Reading a minibinder's interface with an HPt domain

The binder covers a mostly helical surface of an HPt domain-containing protein from Myxococcota, where nonpolar and charged side chains lie close together. All structures and binding effects described here are computed, and none has been measured.

Target sequence: MSTTEESLFAQRAAAGALPYADLLAGRMAEIATALRDGRDQAALAALGDSTDDLEHFLRFLILIQDSVGERSPDQSLAVRDYHEHILGILEGLQPALGHADLVEVADTLEDDLAPSLRSYRDLDAAVQSALSPP

Starting minibinder: MNELEEKIKEAKELYKKNKGYNSRFLKLMIIAYRMYLFQFEDAEEDDEEKKEYEEELIEEIDKFIEKFKEKIKKQ

The model cannot place this starting binder reliably on the target. Each variant is compared with the parent sequence, the best design so far, and every change is to a binder residue.

What does E60R do in helix 3?

Prediction: The effect is negative. Neither version has a reliable pose, so contacts cannot explain the cost of reversing this charge. The change is dropped.

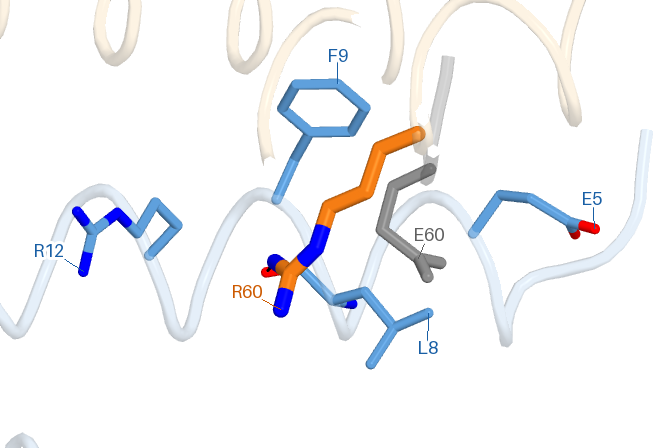
E60R near target Glu5, Leu8, Phe9 and Arg12, with the old side chain gray, the new one orange and target residues blue. Dashes in these pictures mark polar contacts in a single prediction; the description keeps to bonds found in a majority of the models.

How do L28E in helix 2, E41L in a loop and L57V in helix 3 fare together?

Prediction: The variant scores below the parent sequence and is set aside. Its placement remains uncertain, and no single change can be blamed.

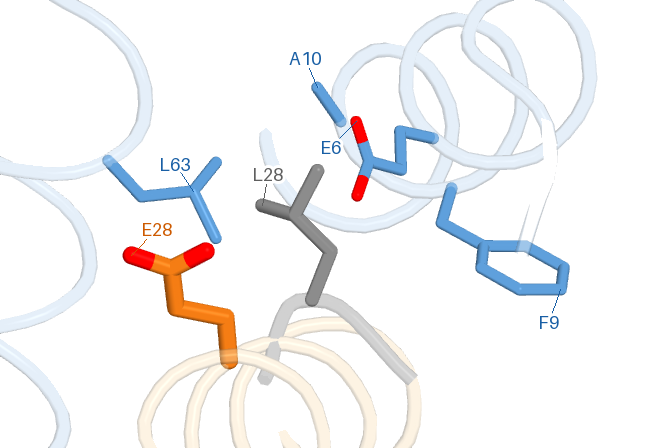
L28E with target Glu6, Phe9, Ala10 and Leu63.

What follows from E6K in helix 1?

Prediction: Predicted affinity increases, and E6K is kept. The binder now settles into a defined pose, although its Lys6 makes no lasting target contact. Both proteins are rich in acidic residues, so the change may ease their overall repulsion.

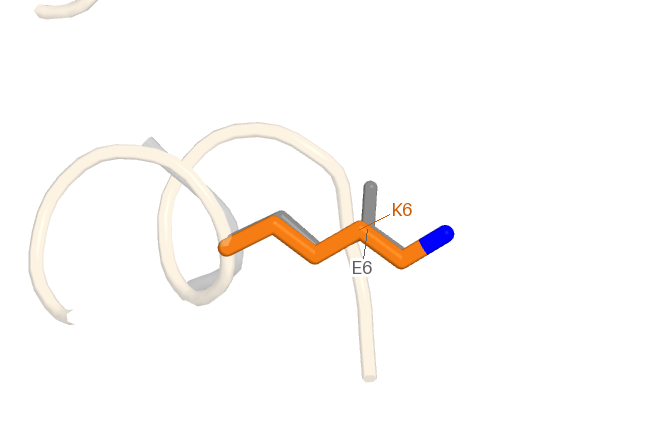
E6K, with no target residue close enough to draw.

What if R34Y in helix 2 accompanies Y53R and F64L in helix 3?

Prediction: By the model, this variant is far less likely to bind, and it is discarded. In the parent sequence, binder Arg34 forms a salt bridge with target Asp53 and rests on His56, binder Tyr53 lies against target Arg12, and binder Phe64 has no stable contact. The variant has no reliable pose. Losing the salt bridge is one possible cause.

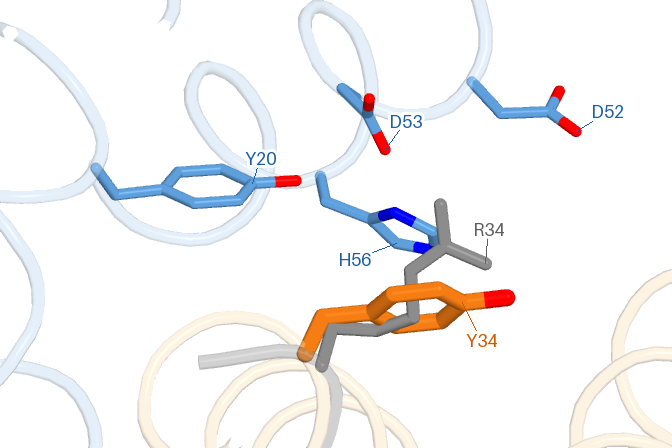
R34Y with target Tyr20, Asp52, Asp53 and His56.

How does helix 2 respond to L28M, I30F and A32P?

Prediction: The effect is strongly negative, the pose becomes uncertain, and none is kept. Beforehand, binder Leu28 sits against target Ala10 and Leu63, binder Ile30 grazes target His56, and binder Ala32 meets target Phe9. Proline disrupts helical hydrogen bonding, making A32P a suspect, though it is not tested alone.

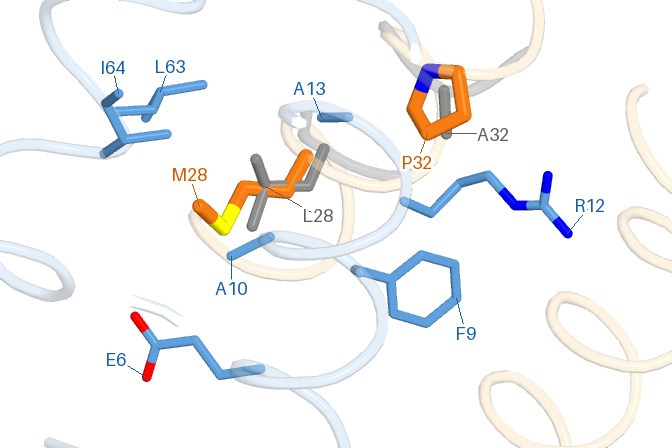
L28M and A32P with target residues including Phe9, Ala10, Ala13 and Leu63.

What about M29R and A32R in helix 2, with E60D in helix 3?

Prediction: The combination is expected to hurt badly and is dropped. All three original side chains touch target Phe9, and binder Glu60 also reaches target Leu8. The variant cannot be placed reliably, perhaps because it crowds charged groups around a nonpolar patch.

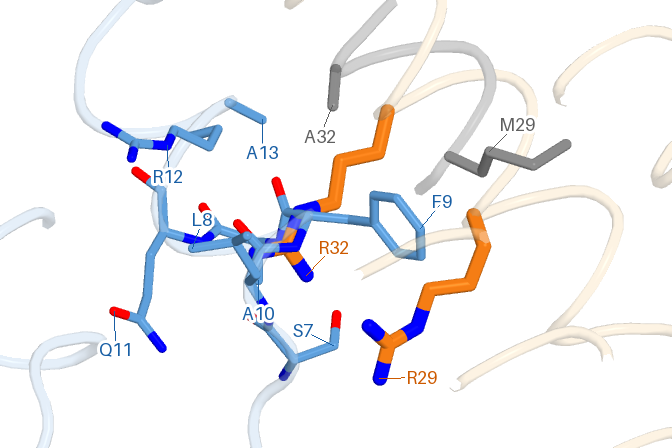
A32R and M29R, laid onto the earlier design's pose, with target residues including Leu8, Phe9 and Arg12.

What does Y53R do alone?

Prediction: Predicted affinity is essentially unchanged, and the parent sequence stays. Binder Tyr53 leans on target Arg12, whereas the arginine finds no steady partner. That contact seems dispensable, which points to R34Y, F64L or the combination as the source of the earlier loss.

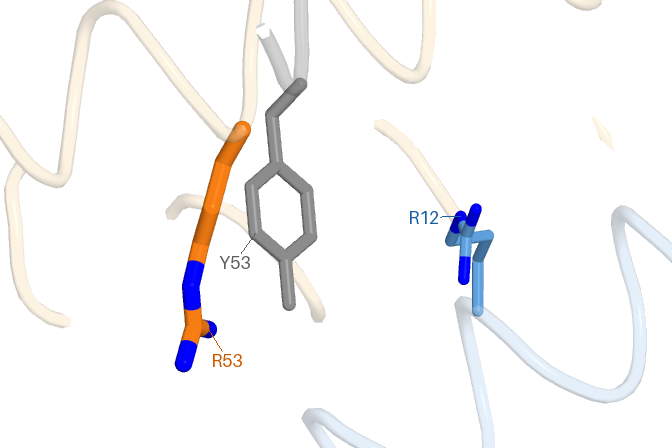
Y53R beside target Arg12.

How does F25L in helix 2 combine with E60M and F64L in helix 3?

Prediction: The variant scores far above the parent sequence, and all three changes are carried forward. Binder Phe25 touches target Ser7, while its replacement Leu25 meets target Met1, Glu6 and Phe9. Binder position 60 trades target Leu8 and Phe9 for Phe9, Arg12 and Ala13, and binder Leu64, unlike Phe64, brushes that same Phe9.

The pose shifts too. Binder Arg24 leaves target Glu6 and the Leu63 backbone for Asp66 and a salt bridge with Glu70, while binder Arg34 gives up its bridge to target Asp53. A nonpolar cluster around target Phe9 plausibly drives the gain, but no change earns individual credit.

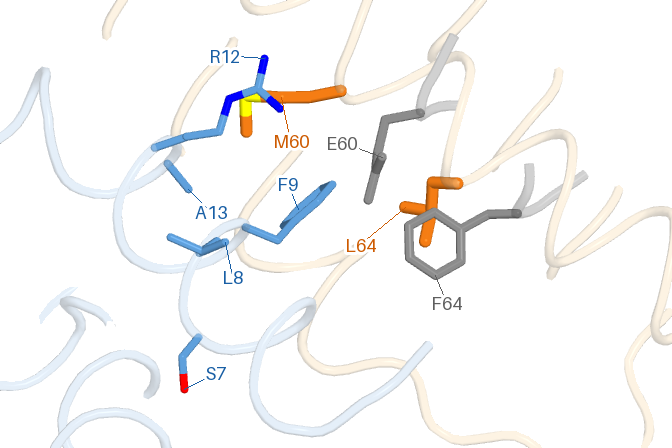
E60M and F64L with target Ser7, Leu8, Phe9, Arg12 and Ala13.

What is the effect of M29I in helix 2?

Prediction: Predicted affinity decreases sharply, so methionine stays. Both side chains touch target Phe9, but with isoleucine, binder Arg24 loses target Glu70 and binder Met60 loses target Arg12. The stiffer, branched side chain may change how the helix seats.

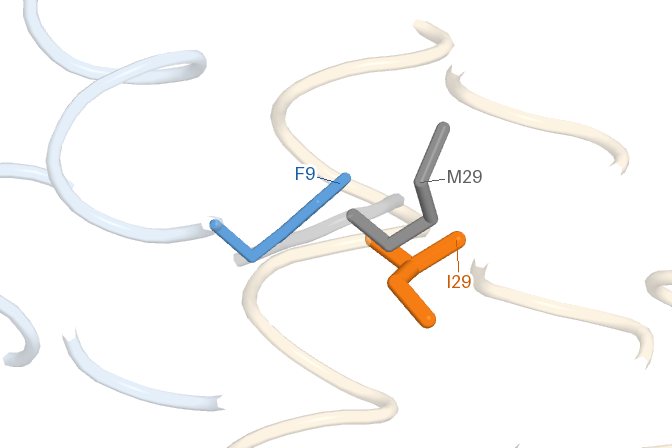
M29I beside target Phe9.

How does F38Q in helix 2 compare?

Prediction: It scores below the parent sequence and is not kept. Binder Phe38 nestles among target Tyr20, Leu23, Leu24, Arg27 and Asp53. Glutamine still touches Tyr20 and hydrogen-bonds to Arg27 and Asp53, but misses the leucines, and binder Arg24 returns to target Glu6. The hydrogen bonds apparently do not repay the lost nonpolar packing.

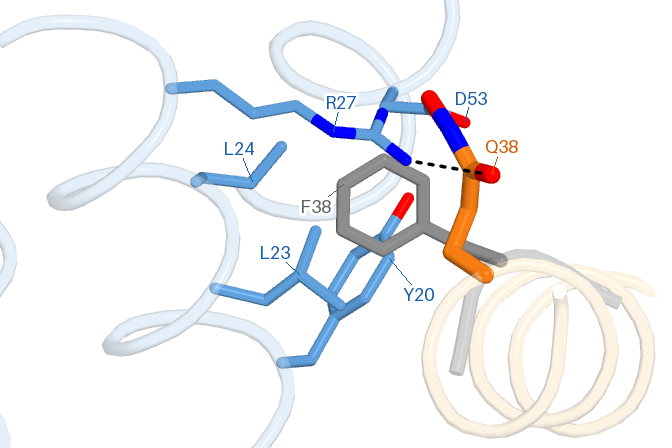
F38Q with target Tyr20, Leu23, Leu24, Arg27 and Asp53.

What happens with E56A in helix 3?

Prediction: The effect is large and negative, so glutamate remains. Binder Glu56 forms a salt bridge with target Arg12, which alanine can touch but cannot pair with. Binder Arg24 also slips from target Glu70 to Glu6, suggesting that the lost bridge helps hold the whole pose.

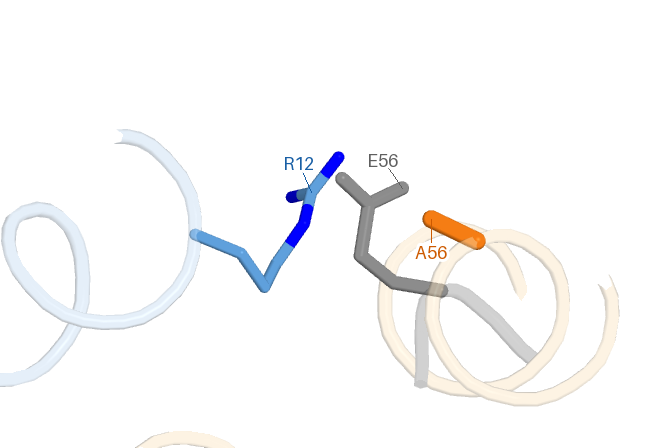
E56A beside target Arg12.

Where do R24M and A32I in helix 2, plus E56W in helix 3, leave the design?

Prediction: The model finds it much less likely to bind and cannot place it reliably, so it is discarded. The changes remove binder Arg24's links to target Ser67 and Glu70, enlarge the binder residue facing target Ala13, and end the bridge from binder Glu56 to target Arg12. Any of these could contribute.

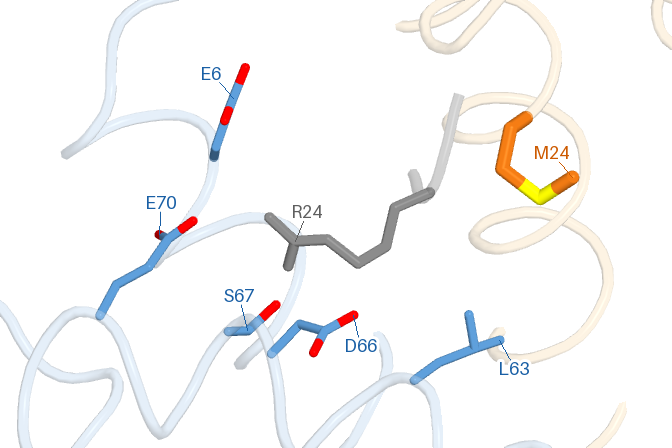
R24M, laid onto the earlier design's pose, with target Glu6, Leu63, Asp66, Ser67 and Glu70.

What does M35L do in helix 2?

Prediction: Predicted affinity falls steeply, and methionine is retained. Binder Met35 fits against target Gly16, Ala17, Tyr20 and Phe60, while the leucine variant has no dependable pose. Both are nonpolar, so the site probably needs a long, unbranched shape.

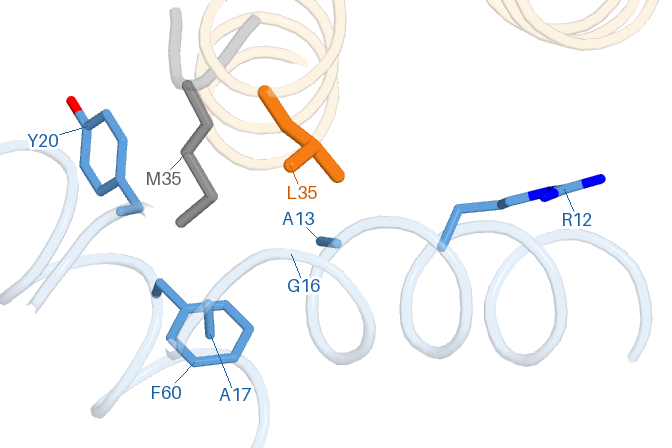
M35L with target residues including Gly16, Ala17, Tyr20 and Phe60.

How does R24K in helix 2 fare?

Prediction: It is expected to hurt and is dropped. Binder Arg24 touches target Asp66, hydrogen-bonds to Ser67 and pairs with Glu70. Lysine turns instead to target Glu6 and the Leu63 backbone. Charge alone seems insufficient, perhaps because arginine's broader tip can engage several partners.

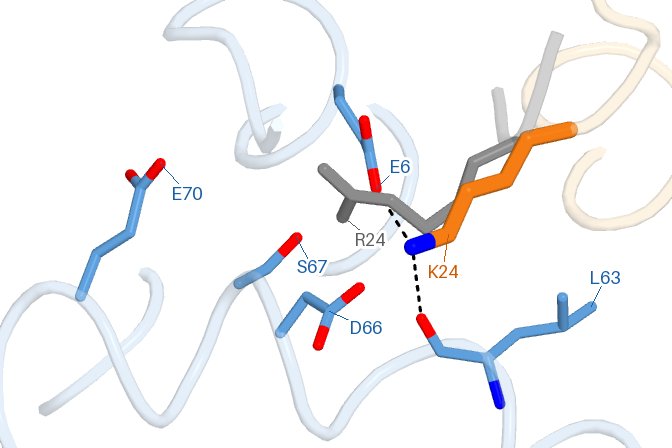
R24K with target Glu6, Leu63, Asp66, Ser67 and Glu70.

What comes of N18L, in a loop?

Prediction: The effect is positive, and N18L joins the parent sequence. Neither side chain holds a target contact, so the interface offers no direct explanation.

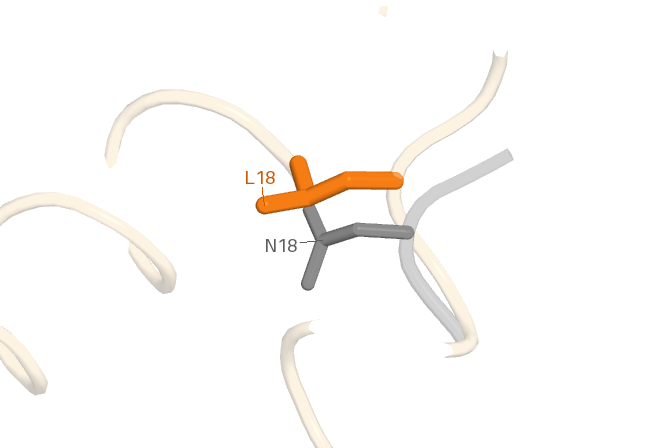
N18L, with no target residue close enough to draw.

What if L25M in helix 2 is joined by M60T and L64K in helix 3?

Prediction: The variant scores far below the parent sequence and is set aside. All three original side chains contact target Phe9, and without them the pose becomes uncertain. Threonine and lysine probably make this cluster too polar, though the changes are not separated.

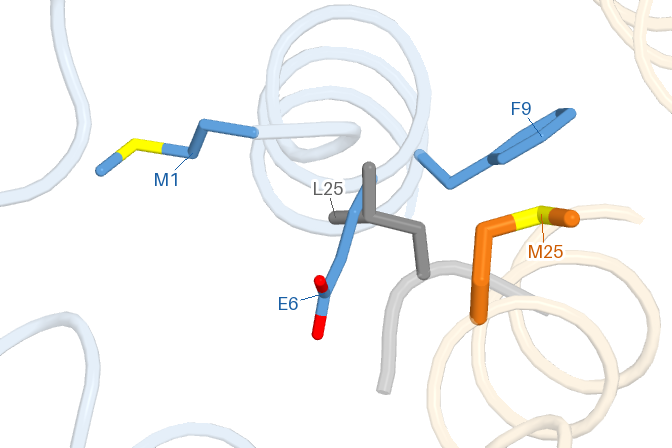
L25M with target Met1, Glu6 and Phe9.

What does K27E do in helix 2?

Prediction: Predicted affinity decreases, so lysine stays. Binder Lys27 lies against target Leu63, whereas glutamate forms a salt bridge with target Arg59. Meanwhile binder Arg24 abandons target Ser67 and Glu70 for Glu6. The new bridge may come at the price of a better pose.

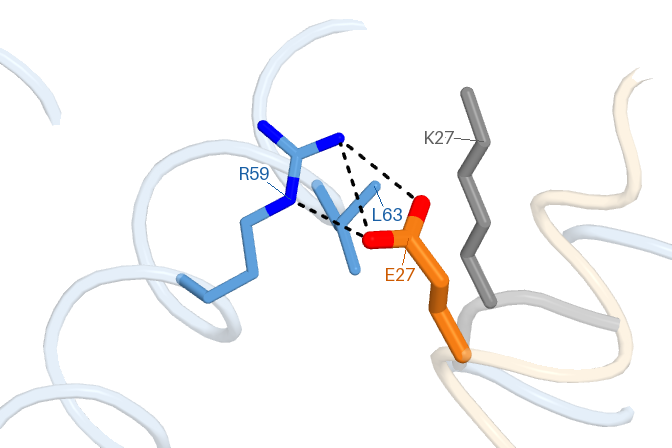
K27E with target Arg59 and Leu63.

How do K27A in helix 2, E41S in a loop and K63N in helix 3 act together?

Prediction: They are expected to hurt considerably, and none is kept. Binder Ala27 only skims target Arg59 and Leu63, and binder Ser41 loses the glutamate's bridge to target Arg27. K63N removes a positive charge near target Arg12, but any relief appears outweighed. Binder Arg24 again moves to target Glu6.

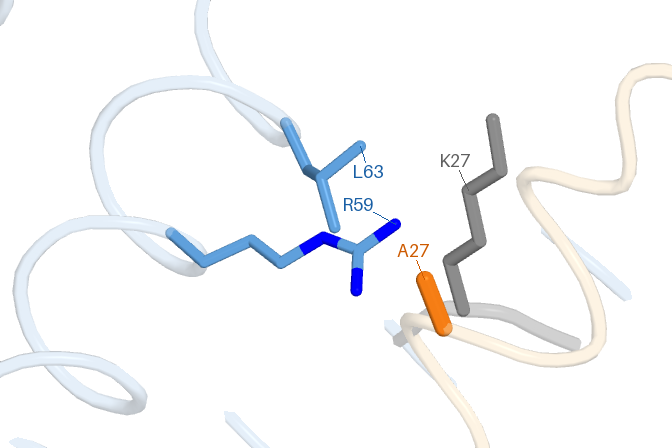
K27A with target Arg59 and Leu63.

The best design overall carries E6K, N18L, F25L, E60M and F64L. It scores far above the start, and its modelled interface is confident.

Final sequence: MNELEKKIKEAKELYKKLKGYNSRLLKLMIIAYRMYLFQFEDAEEDDEEKKEYEEELIEMIDKLIEKFKEKIKKQ

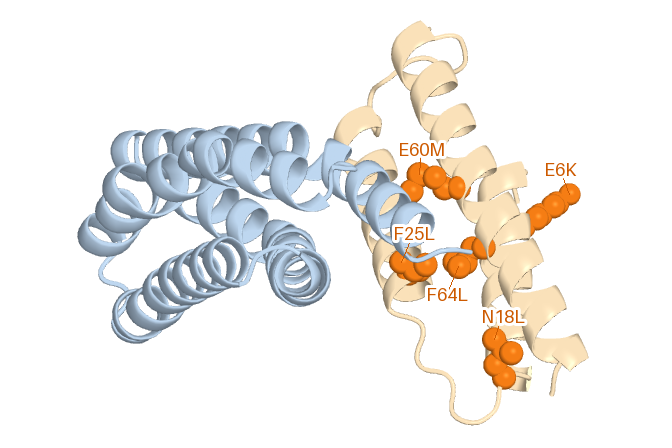
The whole final complex, with the target pale blue, the binder pale orange and side chains that differ from the start as orange spheres.

The predictions favor a nonpolar core supplied by binder helices 2 and 3. Binder Leu25, Met29, Met60 and Leu64 surround target Phe9, though only Met29 is tested alone. They also favor unbranched methionine at binder position 35, against target Tyr20 and Phe60, and an aromatic ring at binder position 38, beside target Leu23 and Leu24.

Around that core, the model prefers binder Arg24 reaching target Ser67 and Glu70, binder Glu56 paired with target Arg12, and binder Lys27 lying on target Leu63. Binder Glu41 pairs with target Arg27, but its individual worth is untested. Away from the interface, binder Lys6 and Leu18 are predicted to help.

The predictions argue against branched replacements for binder Met29 and Met35, against trading nonpolar packing for polar contacts, and, less certainly, against proline in helix 2 or added charge in the cluster around target Phe9. A drift of binder Arg24 back toward target Glu6 repeatedly accompanies weaker predicted binding.